# Side-chain replacements in a nanobody against an XRE family regulator

The target is an XRE family transcriptional regulator from Bacillales.

Target sequence: MARTVVSRVGEILKRRGMTQLQLAEKTELRPSTISEIVRDSRTVINKEHLAKIADALEIDDISELIILEKE

Starting nanobody, numbered sequentially along the chain: EVQLVESGGGVVQPGRSLRLSCAASGFTISSAFMHWVRQAPGKGLEWIGYISRRGYTNYNPSLKSLVTISRDDSTNTLYLQMNSLRAEDTAIYYCAKGRPKRGGSILPGDFEYWGKGTLVTVSS

In silico complex, binder last:
Amino acid sequence: MARTVVSRVGEILKRRGMTQLQLAEKTELRPSTISEIVRDSRTVINKEHLAKIADALEIDDISELIILEKE
Amino acid sequence: EVQLVESGGGVVQPGRSLRLSCAASGFTISSAFMHWVRQAPGKGLEWIGYISRRGYTNYNPSLKSLVTISRDDSTNTLYLQMNSLRAEDTAIYYCAKGRPKRGGSILPGDFEYWGKGTLVTVSS
């Protein structure tokens, strides 16, 4: 079984009642950047983007933002 | 021991304003996401809003124009200001502490500690 890295940002936004646009605004990232992270549409994730998201969401544990899954 | 004690409830006429307080003990109120939730008679829990550790607020869209959440770190107290009260605002109002993880979740099952609640009755 291969492990995959999965974004939990979409789940967090739903649990907080926040939109992707609100997160983009708060992080000063493009809405398209937030959308790509939420959808896991790329295999590369910019560490600076994750840090901005964590800061905006006041998250101190990276495992809230991304997690390993086994297929 | 973490405790949350709400106060300021009572009977109030429609159209009036009311401020509820939640005195926190056993933790520093700014260390957690703090929430207000209400439950009308015979109904489920309705999330009102939160204030983040850094002081940012997020509100239920249906209530956002009627409520304001604030916090006084020096007295370790959370506040809910409600304006233009209506009969449908009659409910028990609770403050709640979010968990260290998922503290910003608006789902009541994710809250770590709850107050006992204070009853607000909007009635002529």

All structures and binding changes here come from computational prediction, and none was measured in the lab.

## 1. Tyr50 to Trp

Replacing the binder's CDR2 residue Tyr50 with Trp gives a much poorer predicted binder. Tyr50 only grazes target Arg16 and Met18. A larger ring could reach further, but the mutant has no reliable placement on the target, so the contacts cannot explain the loss.

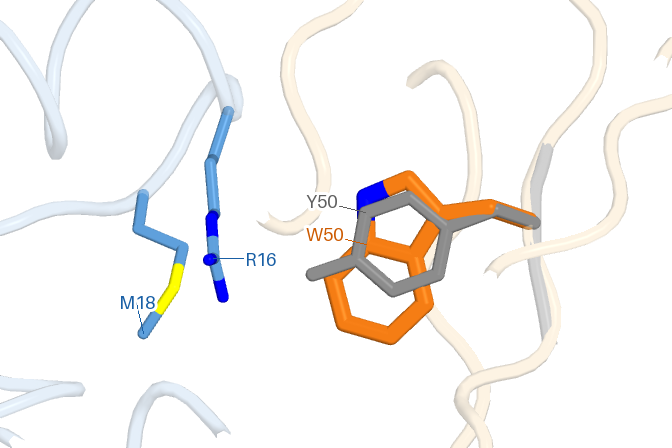
Tyr50 to Trp, overlaid on the parent's pose, with the old side chain gray, the new one orange, and target Arg16 and Met18 blue. Only one of the repeated predictions is pictured each time, with dashes for its possible hydrogen bonds; the text counts only contacts that most of the models share.

## 2. Arg54 to Lys, Leu107 to Tyr

With Arg54 to Lys in CDR2 and Leu107 to Tyr in CDR3, the nanobody is a better predicted binder and becomes the parent sequence. Lys54 keeps the hydrogen bonds to target Glu58 and the Asp55 backbone, though not the salt bridge to Asp55. Tyr107 rests against target Arg15 as Leu did, while binder Arg102 loses its backbone hydrogen bond to target Glu64. An aromatic ring may suit arginine's flat, charged group better, but neither replacement is tested alone.

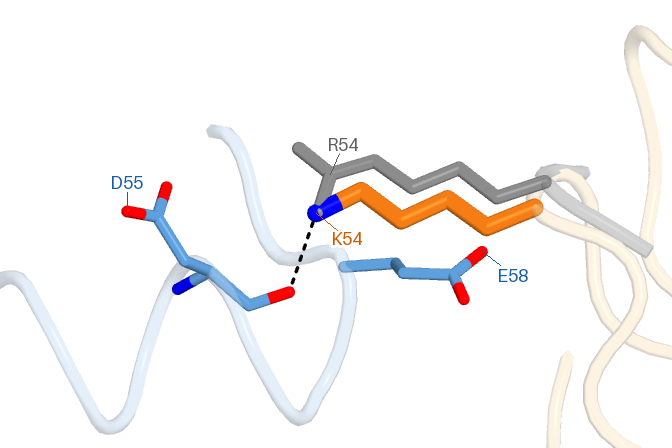
Arg54 to Lys beside target Asp55 and Glu58.

## 3. Asn58 to Phe, Arg102 to Pro

Changing Asn58 to Phe in CDR2 and Arg102 to Pro in CDR3 makes a far poorer predicted binder. In the parent, Asn58 hydrogen-bonds to the backbone of target Arg16, and Arg102 lies against target Arg15. The mutant's binding mode is uncertain. Phe cannot form that hydrogen bond and Pro restricts the loop, so either could be responsible.

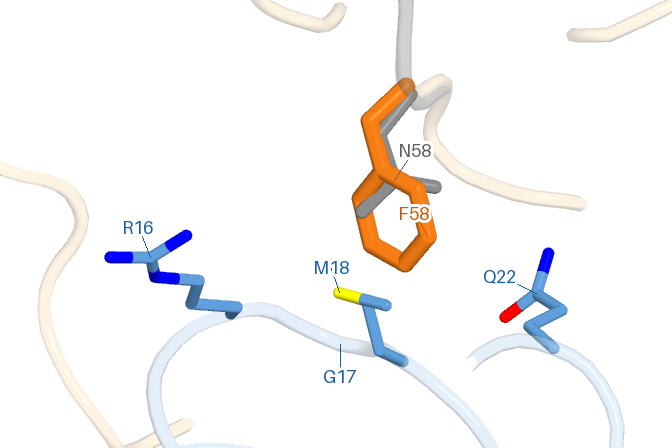
Asn58 to Phe, overlaid on the parent's pose, with target Arg16, Gly17, Met18 and Gln22.

## 4. Lys54 to His, Arg102 to Gln

The mutant carrying Lys54 to His and Arg102 to Gln is a much poorer predicted binder. No dependable complex emerges. Gln should ease the repulsion from target Arg15, but the shorter, mostly neutral His gives up a positive charge beside target Asp55 and Glu58. That may be the cost, although the two effects cannot be separated.

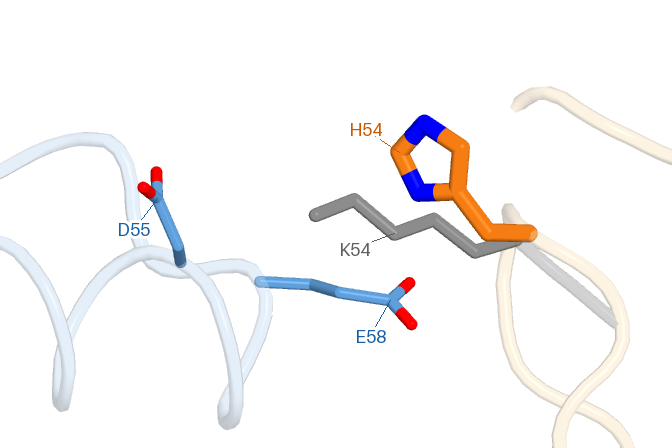
Lys54 to His, superimposed on the parent's pose, near target Asp55 and Glu58.

## 5. Gly104 to Glu

Gly104 to Glu, in CDR3, yields a far poorer predicted binder. The glycine makes only glancing contact with target Arg15 and Arg16. An acid looks complementary to them, yet the mutant cannot be placed with confidence. Perhaps the loop needs glycine's small size or backbone freedom.

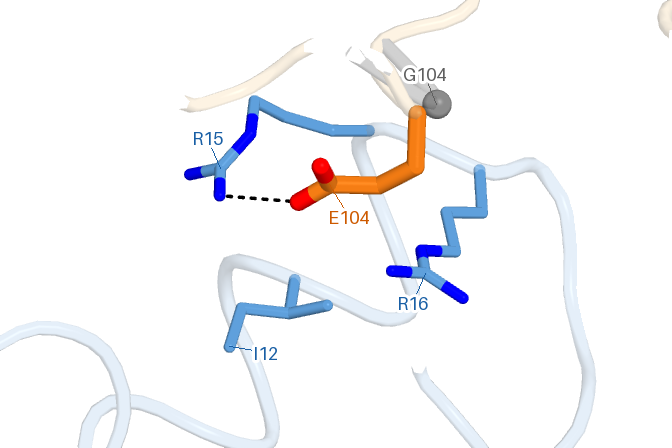
Gly104 to Glu with target Ile12, Arg15 and Arg16.

## 6. Lys101 to Gly, Gly109 to Glu

Two CDR3 replacements, Lys101 to Gly and Gly109 to Glu, produce a poorer predicted binder. The salt bridge from Lys101 to target Asp61 disappears, leaving Gly101 just brushing target Glu64, and binder Phe33 loses contact with target Arg16. Position 109 has no consistent target contact either way. The lost bridge or an indirect effect on loop shape could explain the decline.

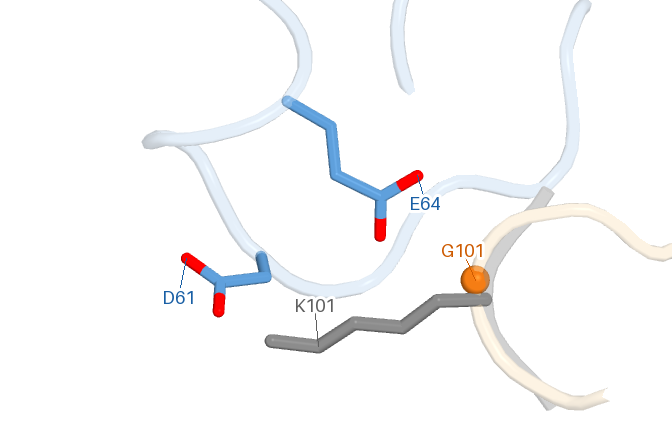
Lys101 to Gly near target Asp61 and Glu64.

## 7. Phe33 to Tyr

In CDR1, Phe33 to Tyr makes the nanobody a much poorer predicted binder. Phe33 sits against target Arg16 and Glu58, whereas the mutant has no trustworthy pose. Tyr adds only a hydroxyl, which suggests little room for a polar group at the ring's tip.

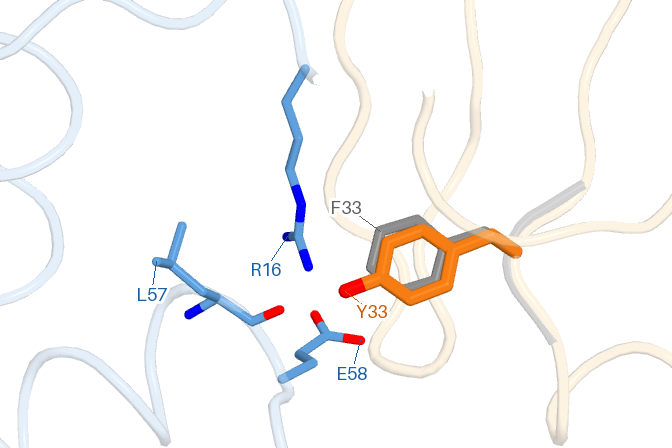
Phe33 to Tyr, overlaid on the parent's pose, with target Arg16, Leu57 and Glu58.

## 8. Tyr50 to Gly, Asp110 to Thr

Combining Tyr50 to Gly with Asp110 to Thr in CDR3 gives a far poorer predicted binder. Both original residues touch the target lightly, Tyr50 at Arg16 and Met18, and Asp110 at Arg15. The mutant's placement is unresolved. Losing the ring's bulk, the negative charge, or both may matter.

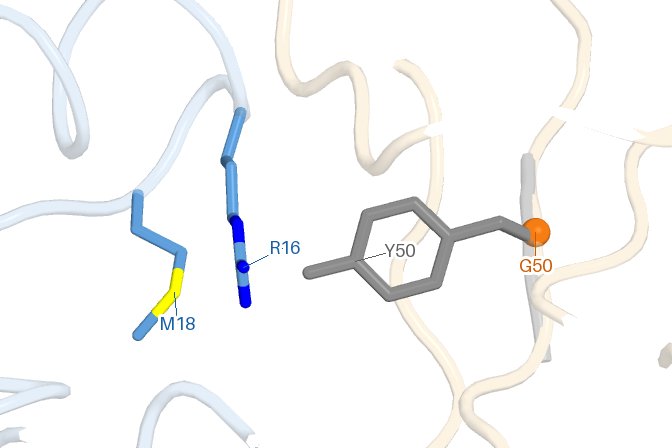
Tyr50 to Gly, superimposed on the parent's pose, beside target Arg16 and Met18.

## 9. Phe33 to Leu

The Phe33 to Leu mutant is a much poorer predicted binder. Leu stays hydrophobic but lacks the flat face that Phe presents to target Arg16 and Glu58, and no convincing complex forms. Together with the Tyr result, this suggests that the exact shape of Phe matters.

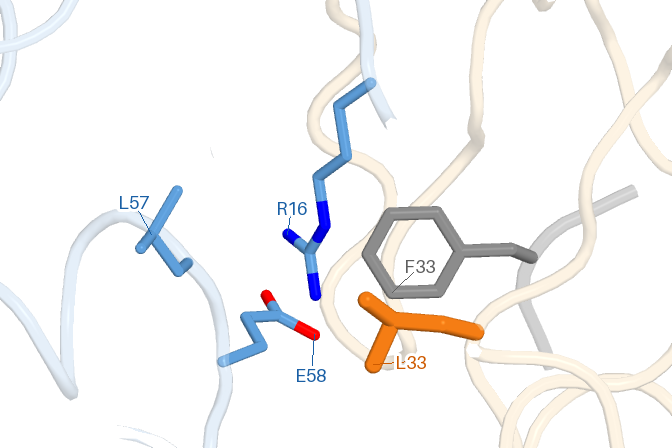
Phe33 to Leu with target Arg16, Leu57 and Glu58.

## 10. Tyr50 to Trp

Tyr50 to Trp, now alongside Lys54 and Tyr107, gives a better predicted binder and is carried forward. Trp50 lies against target Arg16 and Met18 and hydrogen-bonds to the Arg16 backbone. Binder Asn58 gains hydrogen bonds to target Gln22 and the Gly17 backbone, while Phe33 loses contact with target Glu58.

The indole appears to fill space that Tyr hardly reached. The same replacement has the opposite outcome in mutant 1, so its value depends on position 54, position 107 or both, for reasons the contacts do not reveal.

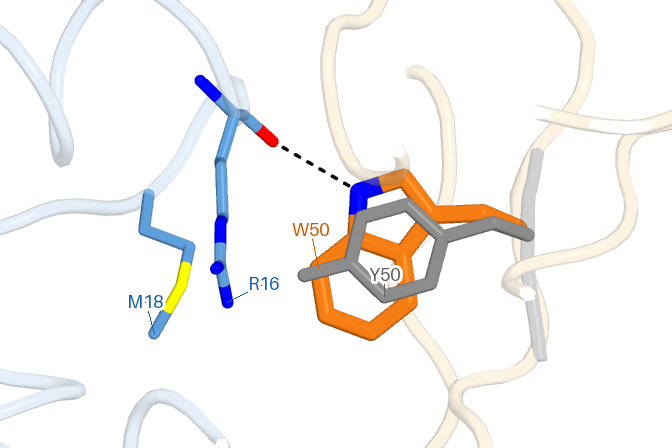
Tyr50 to Trp beside target Arg16 and Met18.

## 11. Lys54 to Glu, Gly104 to Ile

Making Lys54 to Glu together with Gly104 to Ile leaves a far poorer predicted binder. In the current parent, Lys54 does form a salt bridge with target Asp55, so Glu would put an acid among acids. Ile adds bulk near target Arg15 and Arg16, where Glu also fares badly. With no reliable pose, both explanations remain open.

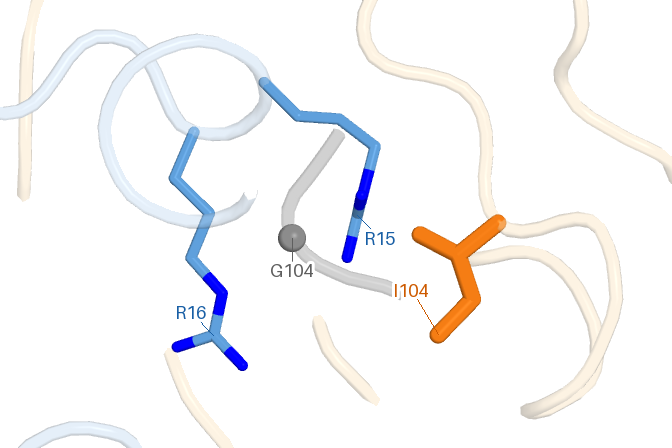
Gly104 to Ile, overlaid on the parent's pose, near target Arg15 and Arg16.

## 12. Asp110 to Glu

On its own, Asp110 to Glu results in a much poorer predicted binder. Asp110 only skims target Arg15, and Glu offers the same charge with a longer reach. The mutant nevertheless has no well-defined position on the target, and the contacts do not say why.

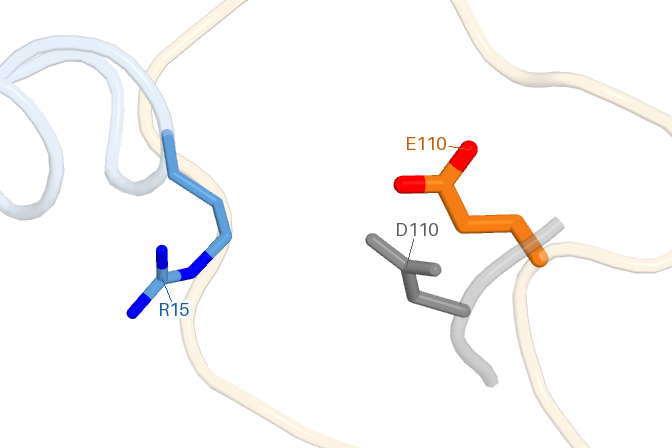
Asp110 to Glu, superimposed on the parent's pose, beside target Arg15.

## 13. Asn58 to Phe, Lys101 to Gly

With Asn58 to Phe and Lys101 to Gly, the mutant is a far poorer predicted binder. Phe58 leans on target Gly17, Met18 and Gln22 but forfeits the hydrogen bonds of Asn. Binder Trp50 loses its hold on target Arg16 and Met18, and the salt bridge to target Asp61 goes, although Phe33 regains contact with target Glu58. The new ring plausibly displaces Trp50, but Gly101 may contribute too.

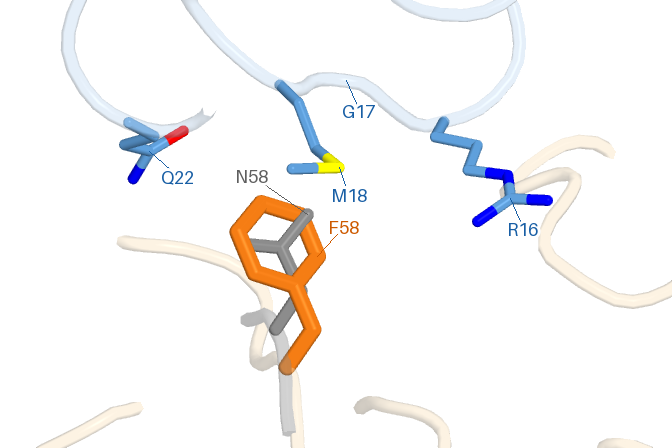
Asn58 to Phe with target Arg16, Gly17, Met18 and Gln22.

## 14. Asn58 to Asp

Changing Asn58 to Asp gives a much poorer predicted binder. Asn58 hydrogen-bonds to target Gln22 and the backbone of Arg16 and Gly17, while the mutant cannot be docked reliably. Asp is nearly the same size but is charged and has no side-chain donor, so this site probably needs the neutral amide.

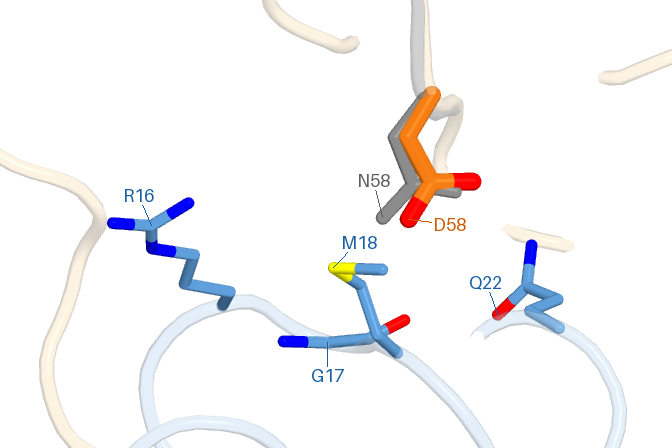
Asn58 to Asp, overlaid on the parent's pose, with target Arg16, Gly17, Met18 and Gln22.

## 15. Lys54 to Arg, Lys101 to Gly

Lys54 to Arg plus Lys101 to Gly gives a comparable predicted binder, and the parent sequence stays. Arg54 reproduces the contacts of Lys with target Asp55 and Glu58. Gly101 loses the bridge to target Asp61, and binder Arg102 no longer rests on target Arg15. Either that bridge is dispensable or Arg54 compensates, so its loss need not explain mutants 6 and 13.

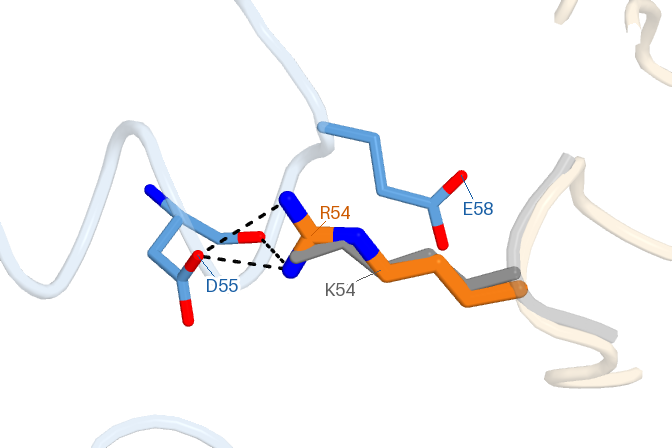
Lys54 to Arg beside target Asp55 and Glu58.

## 16. Arg102 to Glu, Asp110 to Glu

Pairing Arg102 to Glu with Asp110 to Glu makes a better predicted binder, and both replacements are kept. Arg102 held a positive charge close to target Arg15, whereas Glu102 forms salt bridges with target Arg8 and Arg15. Glu110 also bridges to Arg15, and binder Ile106 takes over from Ser105 in packing against that arginine.

Turning repulsion into attraction is the likely benefit. Since Glu110 alone does badly in mutant 12, it seems to need the charge reversal at 102, which is never tested alone.

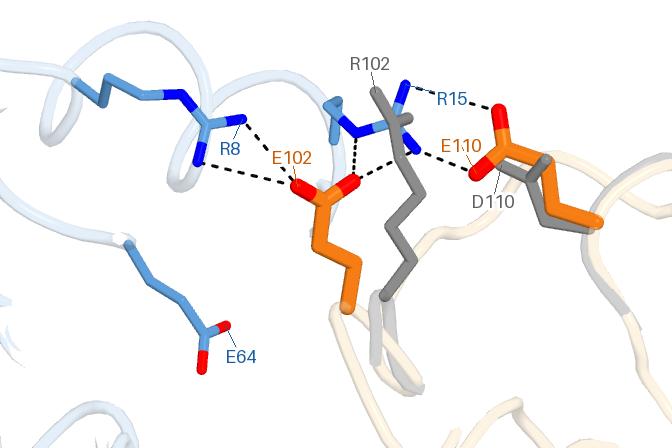
Arg102 to Glu and Asp110 to Glu with target Arg8, Arg15 and Glu64.

## The resulting design and what the target favors

Mutant 16 is the best overall, a far better predicted binder than the start, with a confidently modelled interface. It carries Tyr50 to Trp, Arg54 to Lys, Arg102 to Glu, Leu107 to Tyr and Asp110 to Glu.

Final sequence: EVQLVESGGGVVQPGRSLRLSCAASGFTISSAFMHWVRQAPGKGLEWIGWISRKGYTNYNPSLKSLVTISRDDSTNTLYLQMNSLRAEDTAIYYCAKGRPKEGGSIYPGEFEYWGKGTLVTVSS

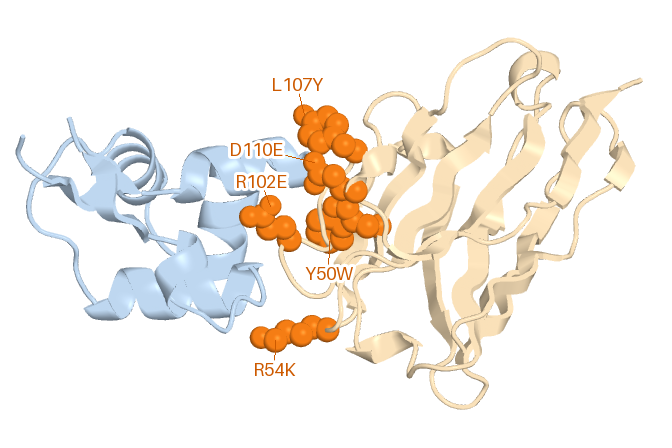
The final complex, with the target pale blue, the binder pale orange and side chains that differ from the start as orange spheres.

The predictions favor matching charge patch by patch. Target Arg8 and Arg15 suit an acid at binder position 102, with Glu110, Ile106 and Tyr107 also gathered around Arg15. Target Asp55 and Glu58 suit the binder's hydrogen-bonding Ser52 and long basic side chains: Arg53, and Lys or Arg at 54. Binder Lys101 pairs with target Asp61, though its importance is uncertain.

Along target Arg16 to Met18, the predictions favor Trp50 for packing and Asn58 for hydrogen bonds to the backbone. They argue against Tyr or Leu in place of Phe33, bulk at Gly104, and an acid or probably a ring at 58. Context matters as well: Trp50 is favored only after Lys54 and Tyr107 are in place, and Glu110 only alongside Glu102.